The target was a cytoplasmic protein from a Phycisphaerae bacterium.

Target sequence: MSDSEQPKLELEYPCQWEYRVIGGDEAAMRAAIEEVMEGRSHEVMAGGASAGGKWLTLIVTLEVVDEEERLALYEGLRNHEAIKIVL

Starting nanobody (VHH), numbered sequentially along the chain: QVQLVETGGGLVQPGGSLKLSCAASGSISSIYYMGWYRQAPGKQRELVATMDIFGNTISEDSVKGRFTISRDNAKNTVYLQMNSLKPEDTAVYYCNAHISYYGGPSYWGQGTQVTVSS

Modelled complex:
């Protein structure tokens, strides 16, 4: 992580959480999001693109119930081949 | 409230360099990753470069080799080093970042103007 531990983020669960994902193929990214969400209610919004359209941003918002879920969803998105970066 | 503050913009001649910085106001929060975006008049805001918390980066092809995104963990600041500037790089540059681990609400700065003109 950083050079020093940040004060722990104290979230009151359940809470709304957001993942910003970047990739090159919107349909594949949307499919990846559906796969990772495993039927969870969520919303997906467009977050912009690079000038040439090579890179697309999608913003995934949902209610997370605890820290374990929040971290697991981050890792699931990050590890999917359709998603280049999770911010 | 958390606000992101961009600094380092200005007027520069073609071929020149600028280094943009982005930090949370008040020095209370850290930035774990961020994206730099830019918007020229009459155009949509476009992605310039991003870095995740692990240091993986993406940048727009037109800036590859000229712009470098980096992070200074000791200062909790993220930078955009802009070299070999061209008139088409003229825009307001915005940072967008999270101040939390593993996602969370994103924040935008108010922007810093970069103008490349002789």
């Amino acid at each position: 992580m950083s050079d020093s531990e940040q004060p722990k983020l104290e979230l009151e669960y359940p809470c709304q959480w957001e993942y910003r994902v970047i990739g090159g193929d919107e349909a594949a990214m949307r499919a990846a999001i559906e796969e990772v969400m495993e039927g969870r209610s969520h919303e997906v919004m467009a977050g912009g693109a690079s000038a040439g359209g090579k890179w697309l941003t999608l913003i995934v918002t949902l209610e997370v119930v605890d820290e374990e879920e929040r971290l697991a969803l981050y890792e699931g998105l990050r590890n999917h081949e359709a998603i280049k970066i999770v911010l | 409230q958390v606000q992101l503050v961009e600094t380092g913009g200005g007027l520069v001649q073609p071929g020149g360099s600028l280094k943009l910085s982005c930090a949370a106001s008040g020095s209370i929060s850290s930035i774990y990753y961020m994206g730099w975006y830019r918007q020229a008049p009459g155009k949509q805001r476009e992605l310039v470069a991003t870095m995740d918390i692990f240091g993986n980066t993406i940048s727009e092809d037109s800036v590859k080799g000229r712009f470098t995104i980096s992070r200074d963990n000791a200062k909790n600041t993220v930078y955009l080093q802009m070299n070999s500037l061209k008139p088409e790089d003229t825009a307001v540059y915005y940072c967008n970042a999270h101040i939390s681990y593993y996602g969370g609400p994103s924040y935008w700065g108010q922007g810093t103007q970069v103008t490349v003109s002789s």

All structures and outcomes were computational predictions, and none was confirmed by experiment.

## Mutant 1

Judged against the starting design, the first baseline, Phe54→Arg conferred diminished predicted binding. In the binder's CDR2, Phe54 had rested against target Arg78. Arginine put a second positive charge beside that residue, so repulsion was a likely cause.

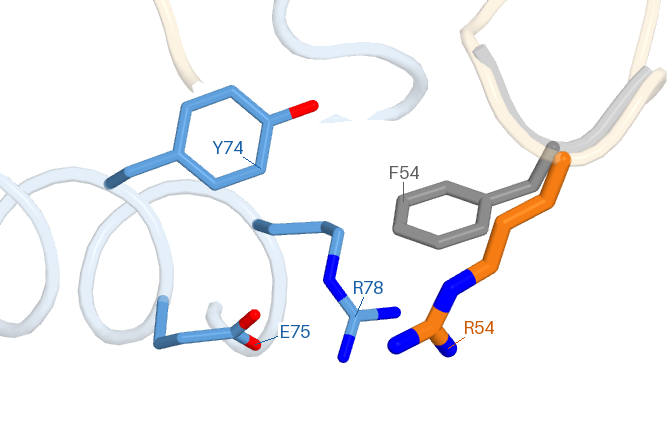
Phe54→Arg with target Tyr74, Glu75 and Arg78, showing the old side chain in gray, the new one in orange and target residues in blue. These views use one predicted model apiece and draw its polar contacts as dashes; a bond that most other predictions lack is treated as absent in the text.

## Mutant 2

Upon Tyr101→Ser, the complex was predicted to form about as readily, and the baseline was kept. This CDR3 residue lost its packing against target Gln6 but retained a backbone hydrogen bond to target Arg70, suggesting that the ring contributed little.

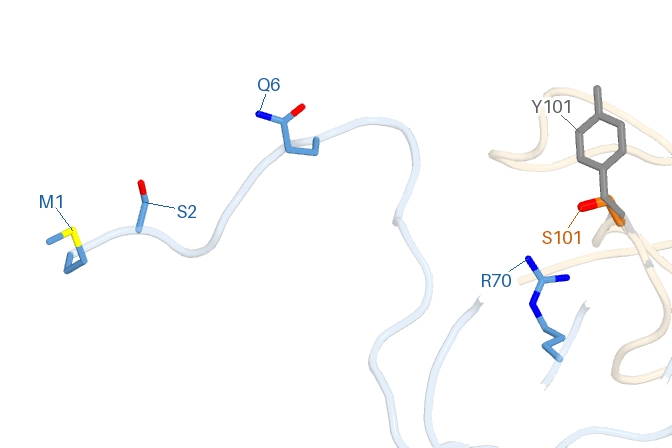
Tyr101→Ser with target Gln6 and Arg70.

## Mutant 3

With Phe54→Tyr + His98→Tyr + Ser106→Asp, the binder was predicted to hold the target far less firmly. The original residues had contacted target Arg78, Leu87 and Arg20, respectively. The mutant could not be placed reliably on the target, and no single mutation could be blamed.

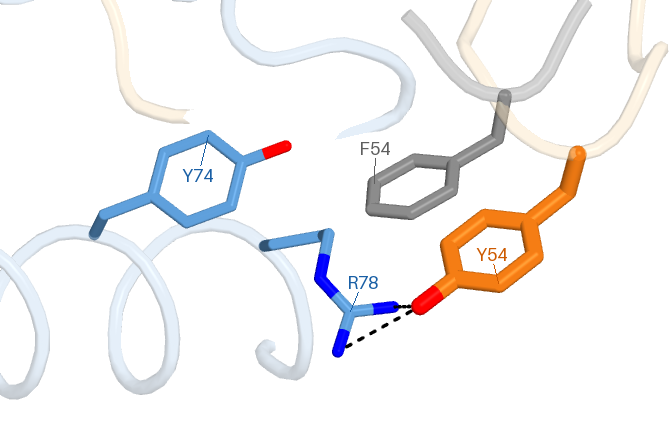
Phe54→Tyr with target Tyr74 and Arg78.

## Mutant 4

Tyr32→Asn + Tyr33→Trp + Gly104→Ile was expected to give a much worse binder. In CDR1, Tyr32 had made no stable contact and Tyr33 had touched target Leu87, while Gly104 in CDR3 had shared a backbone hydrogen bond with target Glu18. Added bulk may have crowded these sites, but the modelled complex was too uncertain to tell.

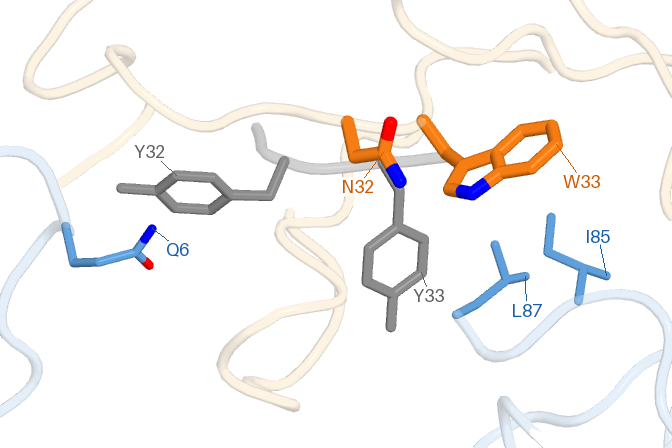
Tyr32→Asn + Tyr33→Trp with target Gln6, Ile85 and Leu87.

## Mutant 5

Under Tyr101→Val + Tyr102→Trp + Gly104→Asp, the modelled interface became far weaker, with no dependable binding geometry. The original residues had made backbone hydrogen bonds to target Arg70, Trp17 and Glu18, and Tyr102 had also lain against Leu71 and Tyr74 on a target helix. The mutations may together have disturbed this row of CDR3 anchors.

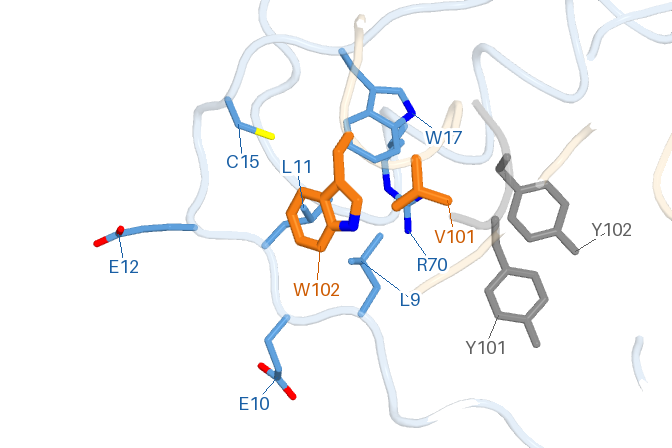
Tyr101→Val + Tyr102→Trp, overlaid on the baseline pose, with target Leu9, Trp17 and Arg70.

## Mutant 6

When Pro105→His was assessed, the binder greatly underperformed the baseline in the prediction. Pro105 in CDR3 had packed against target Trp17, whereas the mutant had no well-defined placement. Proline often sits well against aromatic rings, and its rigidity may also have shaped the loop.

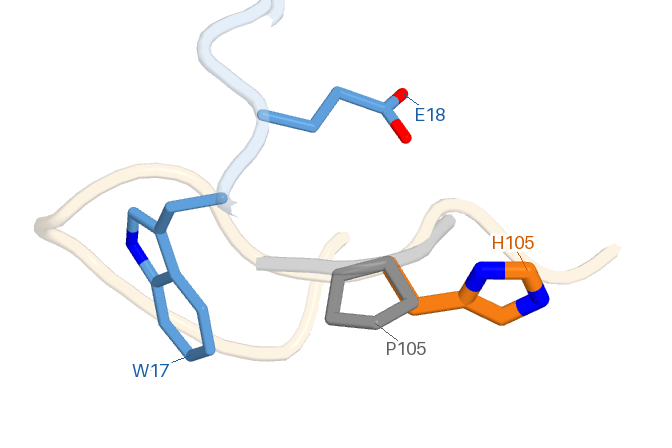
Pro105→His, overlaid on the baseline pose, with target Trp17 and Glu18.

## Mutant 7

Relative to the baseline, Thr50→Asn + Phe54→Asp + Asn56→Ser conferred sharply diminished predicted binding. Thr50 had packed against target Ile22 and Leu87, Phe54 had met target Arg78, and Asn56 had grazed target Ile85. A more polar residue at position 50 may have suited its hydrophobic neighbours poorly, but no trustworthy complex emerged and the three effects could not be separated.

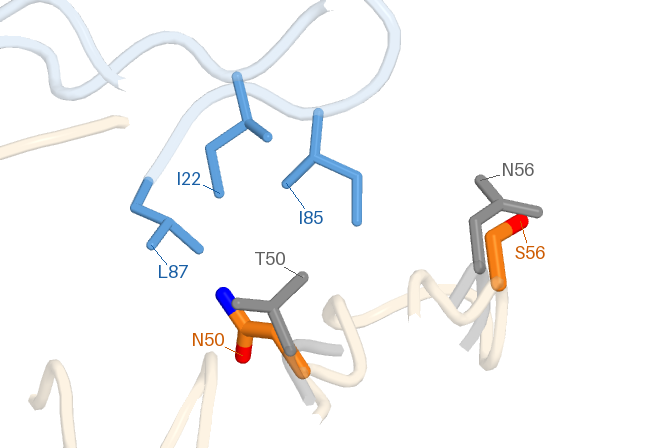
Thr50→Asn + Asn56→Ser with target Ile22, Ile85 and Leu87.

## Mutant 8

Upon Ser100→Val, the complex was expected to form about as readily, and the mutation was not kept. Like serine, valine lay against target Leu9 and Trp17. Hydrogen bonds from binder Glu60 to the target Ala51 backbone and from binder Ser106 to target Arg20 disappeared without evident net cost.

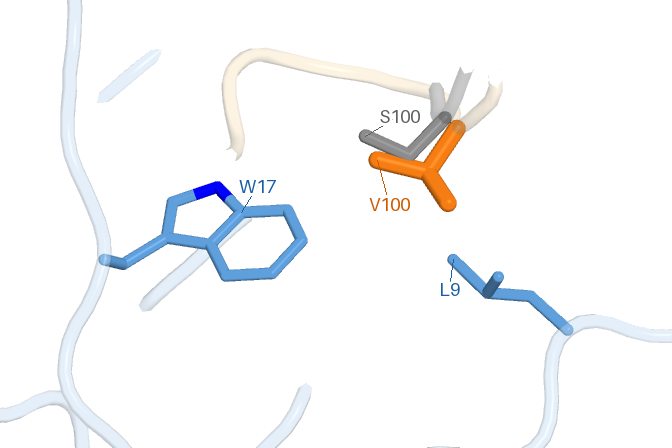
Ser100→Val with target Leu9 and Trp17.

## Mutant 9

With Gly104→Asn, the modelled binder held the target far less firmly and lacked a reliable orientation. Gly104 had paired, backbone to backbone, with Glu18 on a target strand. This lone change suggested that the pairing needed glycine's small size or conformational freedom, consistent with mutants 4 and 5.

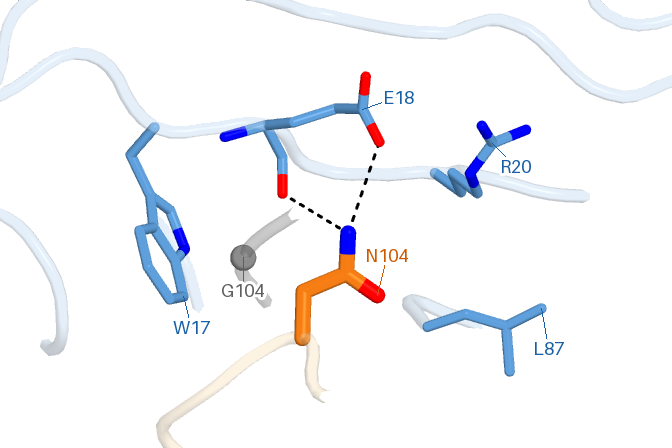
Gly104→Asn with target Trp17, Glu18, Arg20 and Leu87.

## Mutant 10

Tyr33→Leu + His98→Tyr + Tyr102→Pro was predicted to give a worse binder. Leu33 and Tyr98 still touched target Leu87, and Leu33 also reached target Ile85. Pro102 retained target Tyr74 and gained a backbone hydrogen bond to target Arg70, but lost target Leu71 and the bond to Trp17, possibly because proline lacks an amide hydrogen. The binder shifted, giving up further packing against target Gln6, Trp17 and Ser50.

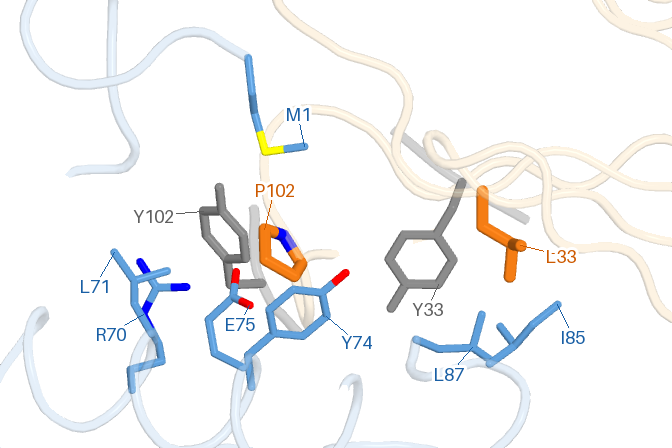
Tyr33→Leu + Tyr102→Pro with target Arg70, Leu71, Tyr74, Ile85 and Leu87.

## Mutant 11

Under Tyr101→Phe + Tyr102→Met + Gly103→Trp, the computed interface became much weaker and its geometry uncertain. Gly103 had brushed target Trp17, Glu18, Tyr19, Tyr74 and Leu87, so tryptophan may have lacked room. Removing the Tyr102 ring from target Leu71 and Tyr74 could also have contributed.

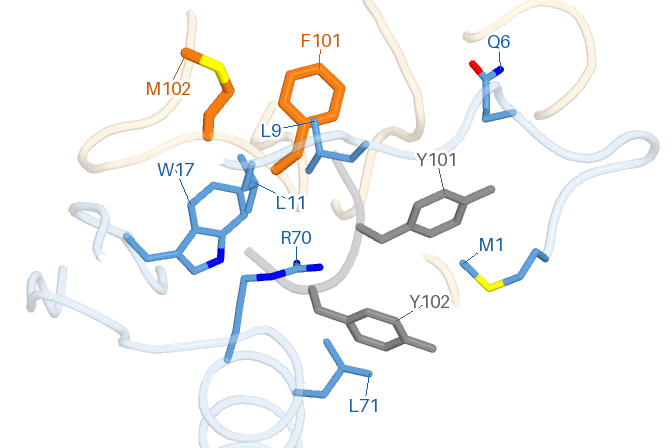
Tyr101→Phe + Tyr102→Met, overlaid on the baseline pose, with target Gln6, Trp17, Arg70 and Leu71.

## Mutant 12

When Tyr33→Gly was assessed, the binder was predicted to outperform the starting design and became the new baseline. Packing against target Leu87 dwindled to a marginal contact, and binder Glu60 lost its hydrogen bond to the target Ala51 backbone. These losses did not explain the gain, though removing the ring may have let nearby loops settle.

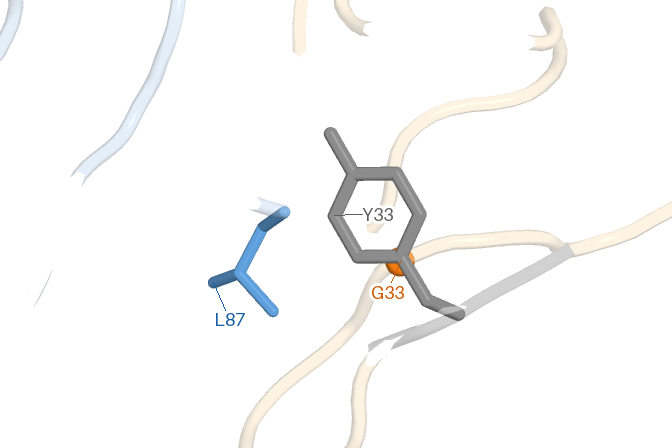
Tyr33→Gly with target Leu87.

## Mutant 13

Judged against the Gly33 baseline, Pro105→Tyr conferred diminished predicted binding. Tyrosine lost proline's contact with target Trp17 and found no lasting partner, although binder Tyr101 newly touched target Pro7. As with histidine, an aromatic ring appeared to be a poor substitute for proline.

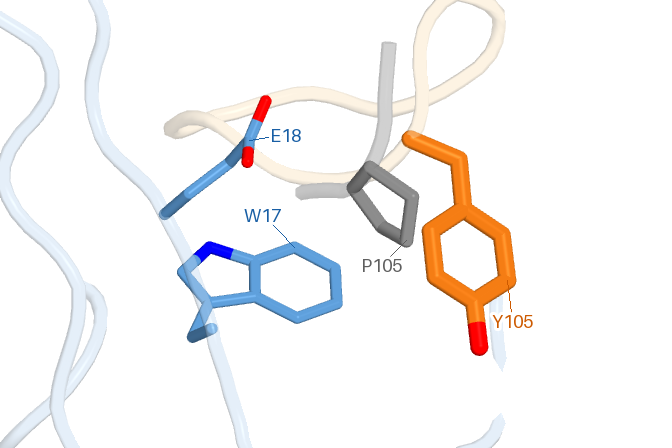
Pro105→Tyr with target Trp17 and Glu18.

## Mutant 14

Upon Asn96→Tyr, the complex was predicted to form less readily. At the base of CDR3, a hydrogen bond to target Arg20 gave way to packing against Arg20 and Leu87, while binder Tyr37 gained a hydrogen bond to target Thr57. Despite these additions, the site seemed to prefer the smaller polar residue.

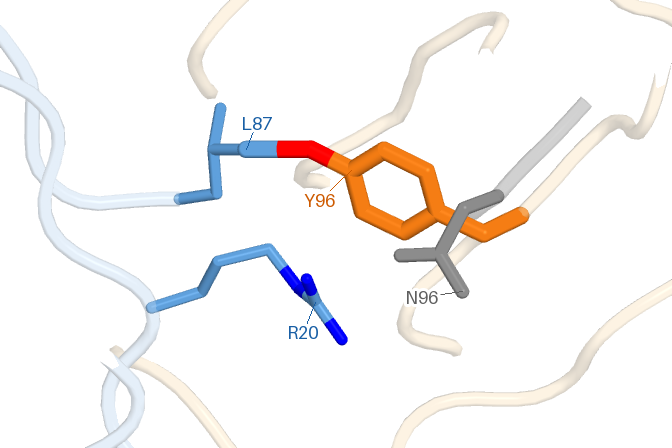
Asn96→Tyr with target Arg20 and Leu87.

## Mutant 15

With Phe54→His + Tyr102→Pro + Ser106→Asp, the binder was expected to hold the target far less firmly. His54 stayed against target Arg78 and added packing and a hydrogen bond to target Tyr74. However, Pro102 lost target Trp17 and Leu71, and Asp106 lost target Arg20 despite its complementary charge.

The binder moved, bringing its Asp52 against target Ile85 but breaking the backbone bond from its Leu47 to target Ala49 and pulling its Thr50 off target Ile22 and Leu87. Both Pro102 mutants had thus shifted, which implicated the proline without isolating it.

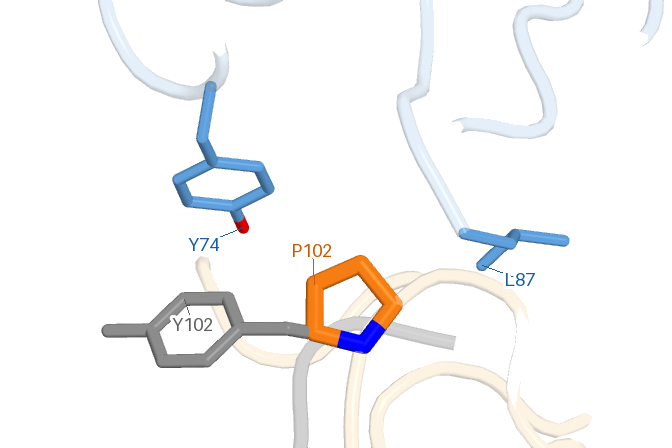
Tyr102→Pro with target Tyr74 and Leu87, the baseline binder overlaid on the new pose.

## Mutant 16

Under Ser29→Ala + Phe54→Tyr + Tyr101→Asn, the predicted interface became stronger, and all three mutations were kept. Binder position 29 made no stable contact before or after, and Asn101 preserved the backbone hydrogen bond to target Arg70. Tyr54 remained against target Arg78 and gained a hydrogen bond to target Glu75, a natural partner for a hydroxyl group. That bond was a plausible source of the gain, but Phe54→Tyr was never tested alone and had also been part of the unfavourable mutant 3.

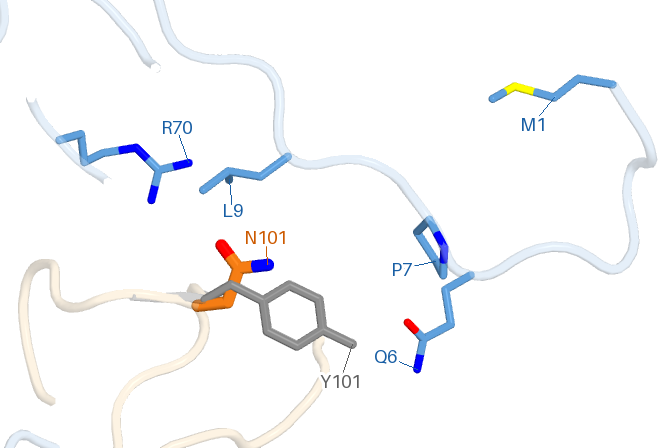
Tyr101→Asn with target Gln6, Pro7, Leu9 and Arg70.

## Final design

The best design carried Ser29→Ala + Tyr33→Gly + Phe54→Tyr + Tyr101→Asn. It was predicted to bind far better than the starting design, with moderate confidence in the modelled interface.

Final sequence: QVQLVETGGGLVQPGGSLKLSCAASGSIASIYGMGWYRQAPGKQRELVATMDIYGNTISEDSVKGRFTISRDNAKNTVYLQMNSLKPEDTAVYYCNAHISNYGGPSYWGQGTQVTVSS

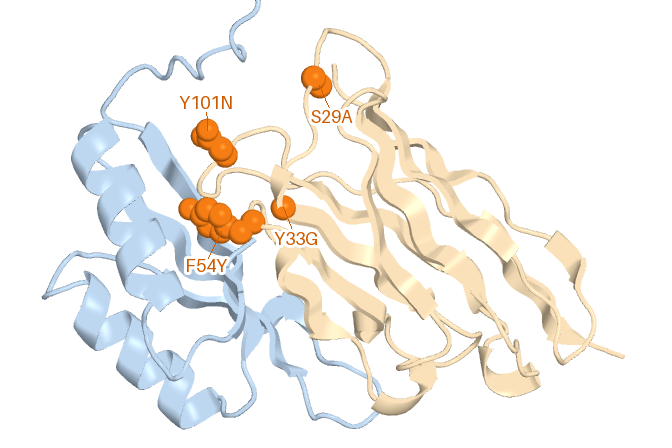
The final complex, with the target in pale blue, the binder in pale orange and side chains that differ from the start as orange spheres.

## What the predictions favoured

The predictions favoured a CDR3 anchored through its backbone at positions 101, 102 and 104 to target Arg70, Trp17 and Glu18. Single mutations supported keeping glycine at 104, proline at 105 against target Trp17, and the small, polar asparagine at 96, although its bond to target Arg20 was not among the final contacts. Support for Tyr102 against the target helix, and for His98 against target Leu87, came only from combined mutations. Position 100 tolerated valine, and 101 accepted small polar residues.

Elsewhere on the binder, the favoured residues were glycine at 33 and an aromatic ring at 54 against target Arg78, with tyrosine also reaching target Glu75. Thr50 and Ile58 covered hydrophobic surface around target Ile22, Leu47 paired with the target Ala49 backbone, and Asp61 formed a salt bridge with target Lys54. None of these four was mutated alone.

The predictions argued against a positive charge at 54, a side chain at 104, and aromatic replacements at 96 or 105. Less directly, they also disfavoured proline at 102, bulk at 103 and aspartate at 106.